Engineer: The target is 3'-5' exonuclease domain-containing protein 2 from Burkholderiales, possibly just one domain of it: MSAVPEEEDLPPYEGITLDDIVLVKTEAEAAQALAALSNADVVGFDTESKPTFTRGEESTGPHLVQLATESKAYLFQVGAKPQPAHVDVLRAVLESPAILKVGFGLGDDLRRLRAKLGIETQNVVDLSTTLRRRGERNTLGAKTAVARFFGQRLAKSKRITTTNWALPRLSEQQIRYAADDAHVALKIYRHWRANPPA

The starting design is a 77-residue minibinder: SLERAEELIERALRNNRPEDVDELFRELSRLAASADEEIAEEIRALRRRLSRGMSEAERINILEIFLTILRILARSQ

In silico complex, binder last:
Amino acid sequence: MSAVPEEEDLPPYEGITLDDIVLVKTEAEAAQALAALSNADVVGFDTESKPTFTRGEESTGPHLVQLATESKAYLFQVGAKPQPAHVDVLRAVLESPAILKVGFGLGDDLRRLRAKLGIETQNVVDLSTTLRRRGERNTLGAKTAVARFFGQRLAKSKRITTTNWALPRLSEQQIRYAADDAHVALKIYRHWRANPPA
Amino acid sequence: SLERAEELIERALRNNRPEDVDELFRELSRLAASADEEIAEEIRALRRRLSRGMSEAERINILEIFLTILRILARSQ
Repeated sequence: MSAVPEEEDLPPYEGITLDDIVLVKTEAEAAQALAALSNADVVGFDTESKPTFTRGEESTGPHLVQLATESKAYLFQVGAKPQPAHVDVLRAVLESPAILKVGFGLGDDLRRLRAKLGIETQNVVDLSTTLRRRGERNTLGAKTAVARFFGQRLAKSKRITTTNWALPRLSEQQIRYAADDAHVALKIYRHWRANPPA
Repeated sequence: SLERAEELIERALRNNRPEDVDELFRELSRLAASADEEIAEEIRALRRRLSRGMSEAERINILEIFLTILRILARSQ
């Protein structure tokens, strides 16, 4: 059937452990997150939004914003009435020219953040376009990047990606999935910078 | 206090003097340590970044981040 190696035949990418994921709830946790993220020169970045189902339906996202350092991922739920301390942290990090944000396919993320929170994200690298090889026309996804740069298979789940991210209590699967999306972007970015193409 | 830290930040931004920055960091570290020593450690790390090779825009940004941390901590009291 297949003569070409499949991505599912690669060894699995090991994601960030649950113990290193902080679902930020309290103001003390928000302050700790900001202090830690501000010490990073580069953070991994992604968002999740409740899917829309009807033509013309406006997205109310993002409902989750993920910011990752080398060692931790900080997740912020953004509801209809976002907590002021959480918005303060997100604005401080995302608008900081001193902190580079890296992620995959960030166009809608940036647009939704501006629309919902008034956040004008600065100092951003979108890996989906930055990592393309000479001659490639298509944007690059995280799964392909992990296979290309690490020879590993990043598990992706369509079921998880299309869940309701606006629910007040996220499942453990949602939390791990969202944290990995932000953290893997940072890991890929670091590897790419250390091994620039010829 | 928050009011004192805000005054120190404004002075540090206005005057760009090492003494003002040192005084600011001592006060920030003291305030953070009373709430969470891990935050105090992060503030000390940020101070080290601020002291070398940083553009004026980056310095202002870092000082504004310190003010944001203080404001969050004050609300949590």

How does it sit?

Analyst: Every structure and binding change here is a computer prediction, not a measurement. The binder uses its third and fourth helices. On helix 4, Ile65, Thr68, Ile69, Ile72 and Leu73 cover a largely nonpolar patch around the target's Ala31, Leu34 and Ala35. At one end, Asn61 hydrogen-bonds to target Ser96, and at the other, Arg75 forms salt bridges with target Glu27 and Asp88. From helix 3, Ile39, Glu42, Leu46 and Arg49 follow the target from Ala31 to Asn39.

Engineer: What happens in a trial of Ala45Leu + Ile65Ser?

Analyst: Predicted affinity is far lower, and no reliable pose emerges. In the parent, the best design so far, Ala45 only grazes target Asn39, while Ile65 rests against target Leu34 and Ser38. A small polar serine would give up that nonpolar cover, but the two mutations' effects can't be separated.

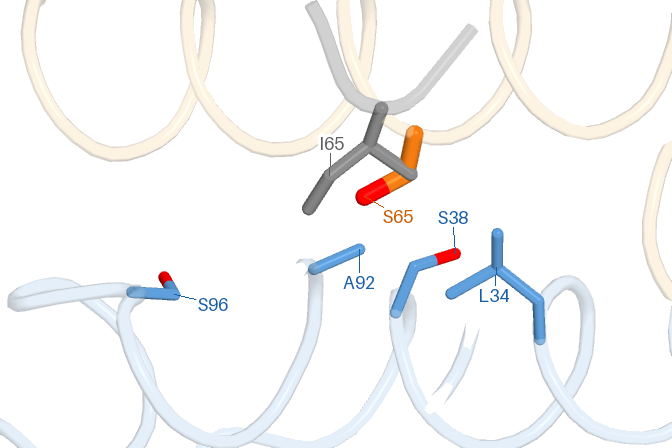
Ile65Ser near target Leu34, Ser38, Ala92 and Ser96, with the old side chain gray, the new one orange and target residues blue. The close-ups each come from a single predicted structure, whose polar contacts are dashed; only those that persist from model to model count as bonds in the text.

Engineer: And Ile65Arg alone?

Analyst: It also gives much lower predicted affinity, with no trustworthy placement of the binder. A long, charged side chain probably makes a poor substitute for isoleucine against target Leu34.

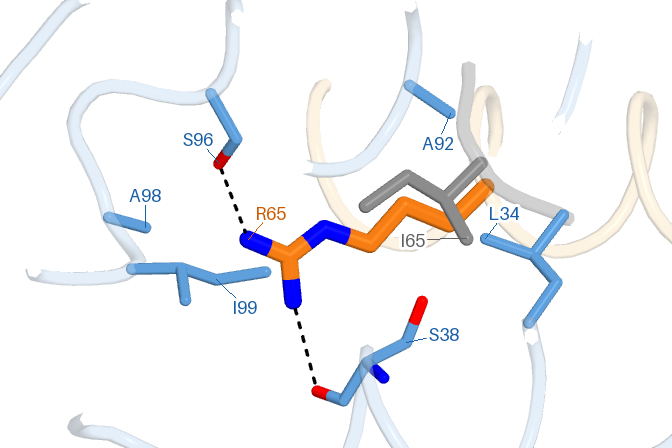
Ile65Arg among target Leu34, Ser38, Ala92, Ser96, Ala98 and Ile99.

Engineer: What does Asn61Asp do?

Analyst: Predicted affinity is lower. Both side chains hydrogen-bond to target Ser96 and lie against Ser96 and Pro97, so the contacts don't explain it. Aspartate adds a negative charge and lacks the amide's hydrogen-bond donor, either of which might matter here.

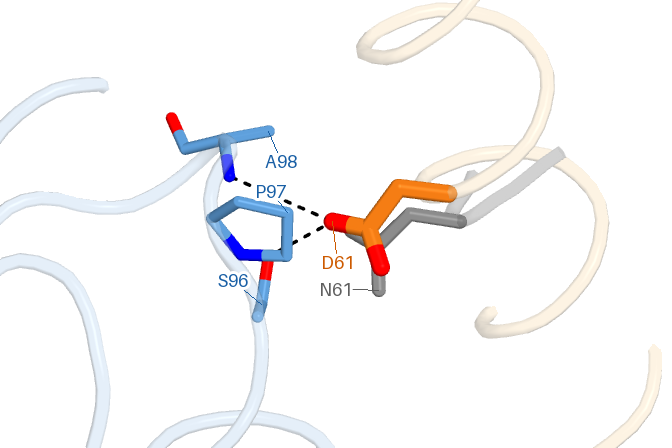
Asn61Asp beside target Ser96, Pro97 and Ala98.

Engineer: How about Ile69Val?

Analyst: Predicted affinity is much higher, and this becomes the parent. Valine, one carbon smaller, keeps target Leu34 and Ala35 and adds Ala31. Elsewhere, binder Asp36 gains a hydrogen bond to target Gln32, and Arg49 and Ile62 reach target Asn39 and Ala98. Binder Leu46 loses packing on Ser38 and Asn39, and Ile72 leaves Ala85. My inference is that less bulk lets the helices seat better on this patch.

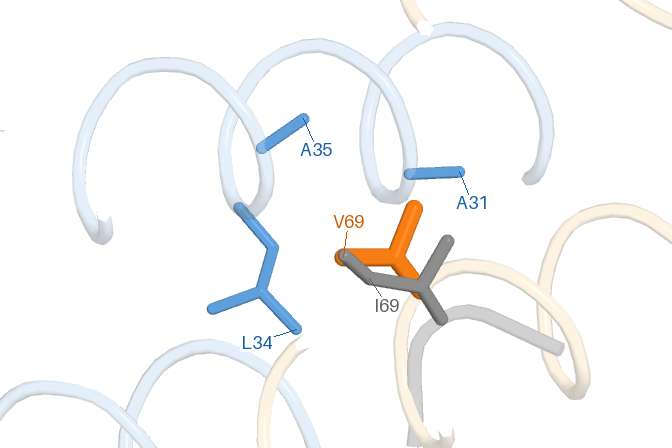
Ile69Val against target Ala31, Leu34 and Ala35.

Engineer: What comes of Arg49Ala + Ile65Gln?

Analyst: The pair has far lower predicted affinity, and its pose is uncertain. In the parent, Arg49 hydrogen-bonds to the backbone of target Ser38, Ala40 and Ala98, which an alanine side chain cannot do. Ile65 touches target Leu34 and Ala92, nonpolar neighbors less suited to glutamine. Either mutation, or both, could be responsible.

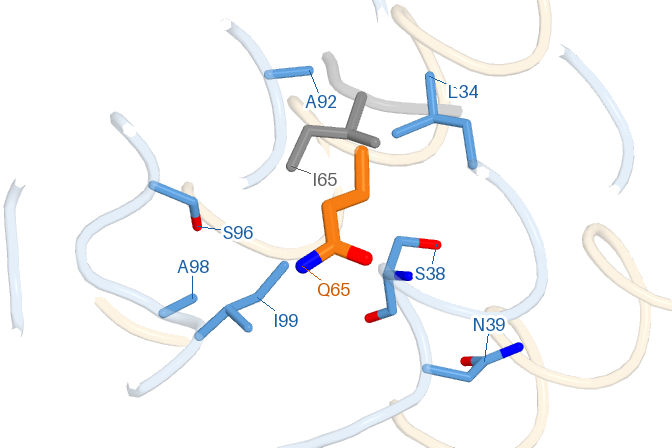
Ile65Gln overlaid on the parent's pose, near target Leu34, Ser38, Asn39, Ala92, Ser96, Ala98 and Ile99.

Engineer: And Val69Trp?

Analyst: Much lower predicted affinity. Tryptophan still touches target Ala31, Leu34 and Ala35, and even hydrogen-bonds to the backbone of Ala31. Binder Thr68 and Ile72 pick up target Asp88 and Ala85, but Ile39 loses Ala31 and Gln32, and Asp36 loses its bond to Gln32. The large ring may prop helix 3 away, which fits valine also outperforming isoleucine.

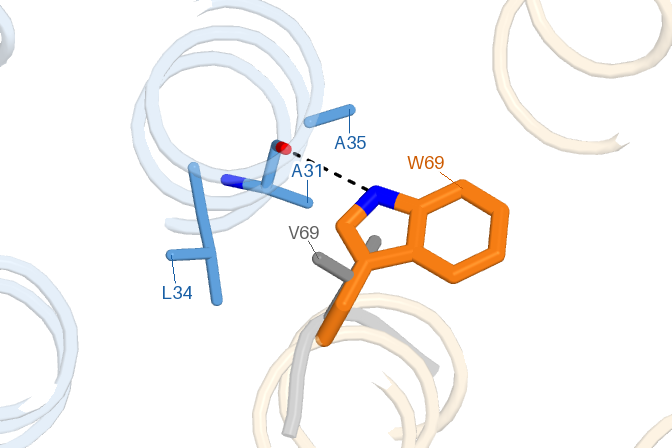
Val69Trp with target Ala31, Leu34 and Ala35.

Engineer: What about Met54Ala?

Analyst: Predicted affinity is far lower, and the binder finds no dependable position. Met54 lies in a binder loop and has no lasting contact with the target, so the contacts offer no explanation. It might help hold the binder's own helices in place.

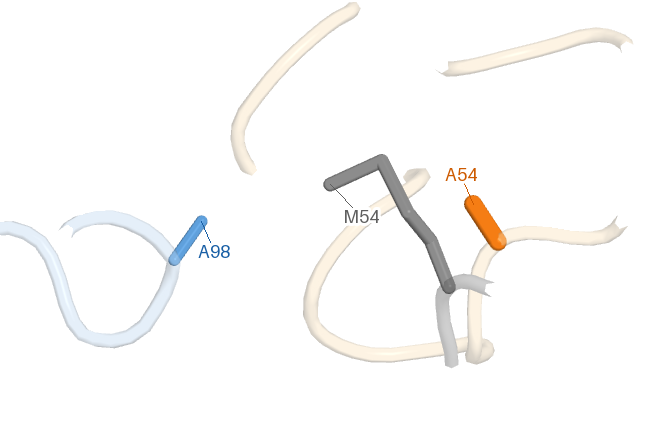
Met54Ala overlaid on the parent's pose, with target Ala98.

Engineer: How does Leu73Ile fare?

Analyst: With this swap, predicted affinity is much lower and the docking becomes unreliable. Leu73 only brushes target Ala31, too little to account for that. Isoleucine branches closer to the backbone, which could disturb helix 4 or its packing within the binder.

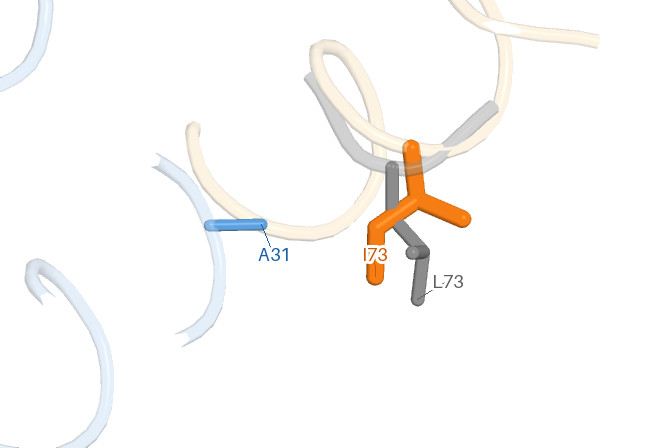
Leu73Ile near target Ala31.

Engineer: What does Ile72Trp give?

Analyst: Far lower predicted affinity, without a credible bound arrangement. In the parent, Ile72 fits against target Glu27 and Ala31. Tryptophan is hydrophobic too, but its broad, rigid ring is probably the wrong shape for that space.

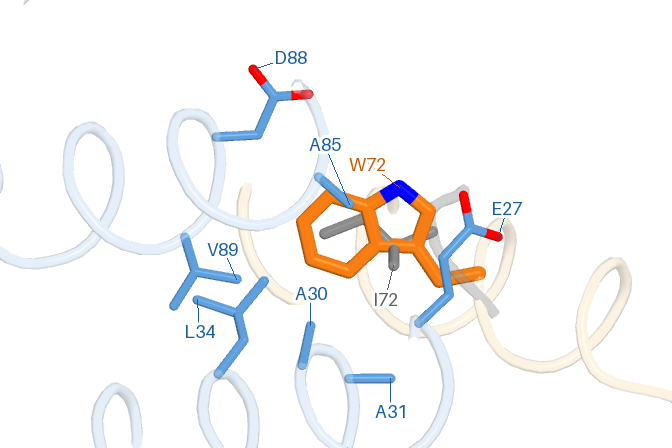
Ile72Trp among target Glu27, Ala30, Ala31, Leu34, Ala85, Asp88 and Val89.

Engineer: And Glu42Gln?

Analyst: Predicted affinity is much lower. Like glutamate, glutamine lies on target Ala35 and Ala36 and hydrogen-bonds with Asn39. Binder Arg49 stops packing on Asn39, and Ser76 trades packing on target Glu27 for a backbone hydrogen bond. These small shifts don't explain so large a change, though the missing negative charge may contribute.

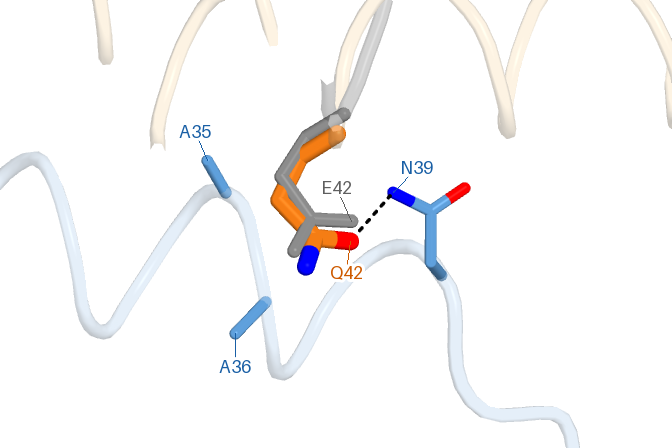
Glu42Gln beside target Ala35, Ala36 and Asn39.

Engineer: What is the effect of Glu58Asp?

Analyst: Here predicted affinity is higher, so Asp58 joins Val69 in the parent. Both acids touch target Ala98, while binder Leu46 loses a backbone hydrogen bond to target Asn39 and Asn61 loses contact with Pro97. The gain isn't evident from the contacts. Perhaps the shorter side chain sits more easily beside this target loop.

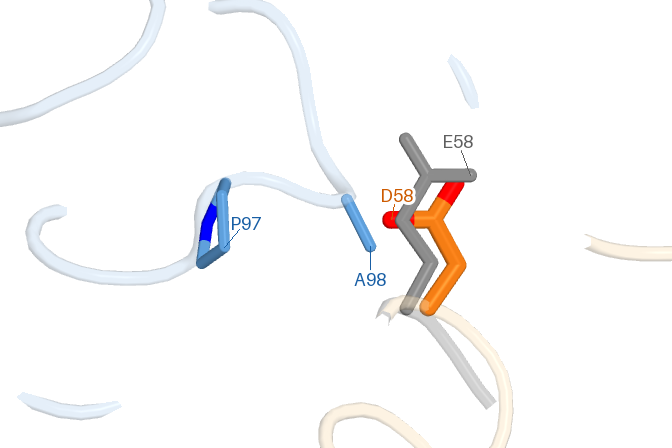
Glu58Asp next to target Pro97 and Ala98.

Engineer: What about Leu46Met + Ala57Glu?

Analyst: Together they give higher predicted affinity, and both carry forward. Leu46 hardly reaches target Asn39, whereas Met46 lies against it, with a backbone hydrogen bond as well. Position 57 has no persistent target contact before or after. Binder Ile39 gains target Ala35, while Ile62 and Ile65 lose Ala98 and Ala92. Flexible methionine plausibly fits better, but this trial can't assign the credit.

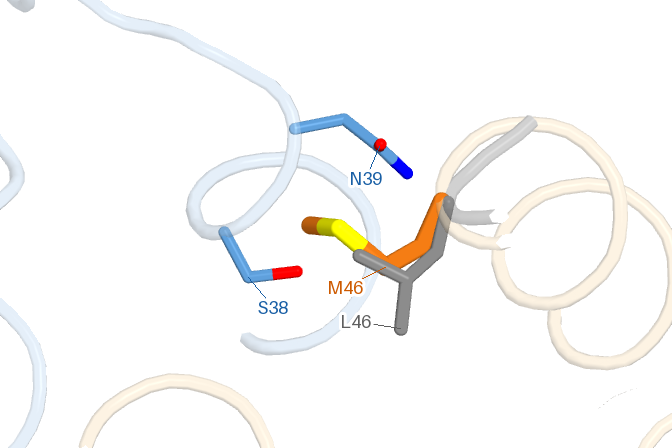
Leu46Met near target Ser38 and Asn39.

Engineer: How does Asn61Asp + Ile72Leu turn out?

Analyst: Predicted affinity is far lower. Asp61 keeps the contacts with target Ser96 and Pro97. Leu72 retains target Ala31 and Ala85 but loses Glu27, and binder Ile39 slips off Ala35. Asn61Asp alone is unfavorable in the starting design, so leucine's shape may add to the cost, but its share is unknown.

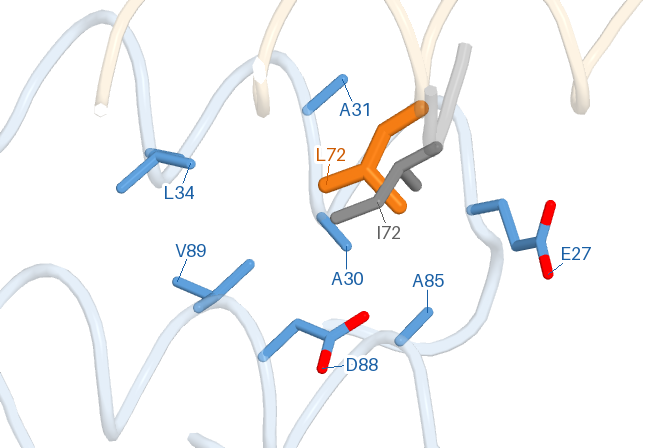
Ile72Leu among target Glu27, Ala30, Ala31, Leu34, Ala85, Asp88 and Val89.

Engineer: And Ile65Arg + Thr68Leu?

Analyst: This pair has much lower predicted affinity, despite several new contacts. Arg65 abandons target Leu34 for Ser38, Ala92 and a hydrogen bond to Ser96. Leu68 keeps threonine's contact with Leu34 and adds target Asp88. Binder Glu38 gains a salt bridge with target Lys72, but Asp36 loses Gln32 and Ile39 loses Ala31. Arginine is the likelier cause, given its result alone, though Leu68 is never tested separately.

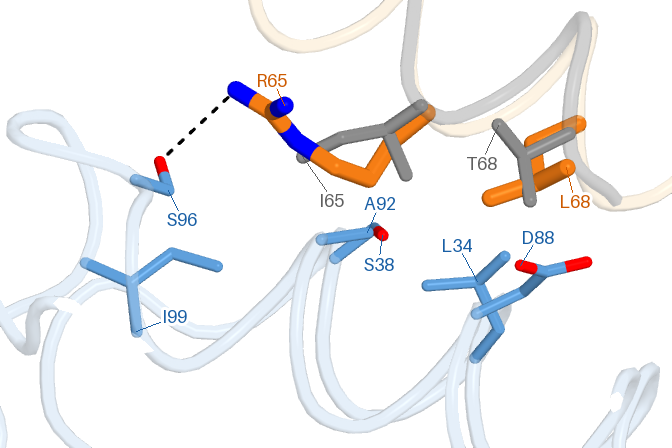
Ile65Arg + Thr68Leu with target Leu34, Ser38, Asp88, Ala92, Ser96 and Ile99.

Engineer: What happens with Ala45Lys?

Analyst: Predicted affinity is essentially unchanged, and the parent keeps alanine. Both residues just skim target Asn39, and binder Arg49 picks up packing there. The position probably lies at the rim, where lysine can point into water.

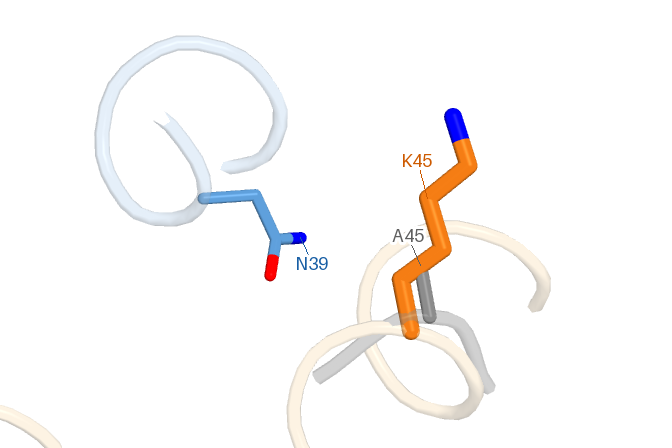
Ala45Lys near target Asn39.

Engineer: Which design comes out best overall?

Analyst: The one carrying Leu46Met + Ala57Glu + Glu58Asp + Ile69Val. Its predicted affinity is far higher than the starting design's, and its interface is modelled with confidence. Its sequence is: SLERAEELIERALRNNRPEDVDELFRELSRLAASADEEIAEEIRAMRRRLSRGMSEEDRINILEIFLTVLRILARSQ

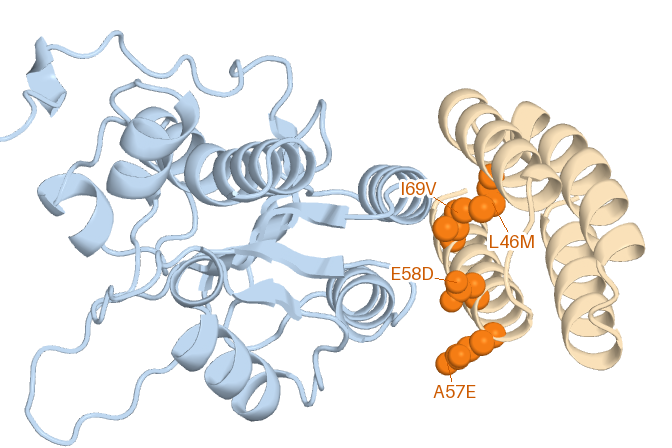
The whole final complex, with the target pale blue, the binder pale orange and side chains that differ from the start as orange spheres.

Engineer: So what does this target want from a binder?

Analyst: The predictions favor compact nonpolar side chains over the target's Ala31, Leu34 and Ala35. On the binder, that means valine at 69 and isoleucine at 65 and 72, supported by Ile39, Phe66 and Thr68. Around them, the preferred design uses Asp36 against target Gln32, Glu42 and Met46 against Asn39, and Arg49 against the backbone of Ser38 and Asn39. Asn61 meets target Ser96, the short acid Asp58 meets Ala98, and Arg75 pairs with Glu27 and Asp88, though Arg75 is never varied.

The predictions argue against tryptophan at binder positions 69 and 72, arginine and probably other polar residues at 65, glutamine at 42 and aspartate at 61. They also favor keeping Met54 and Leu73, despite little or no target contact, while position 45 tolerates lysine. Fit across both helices appears to matter more than any one added hydrogen bond or salt bridge.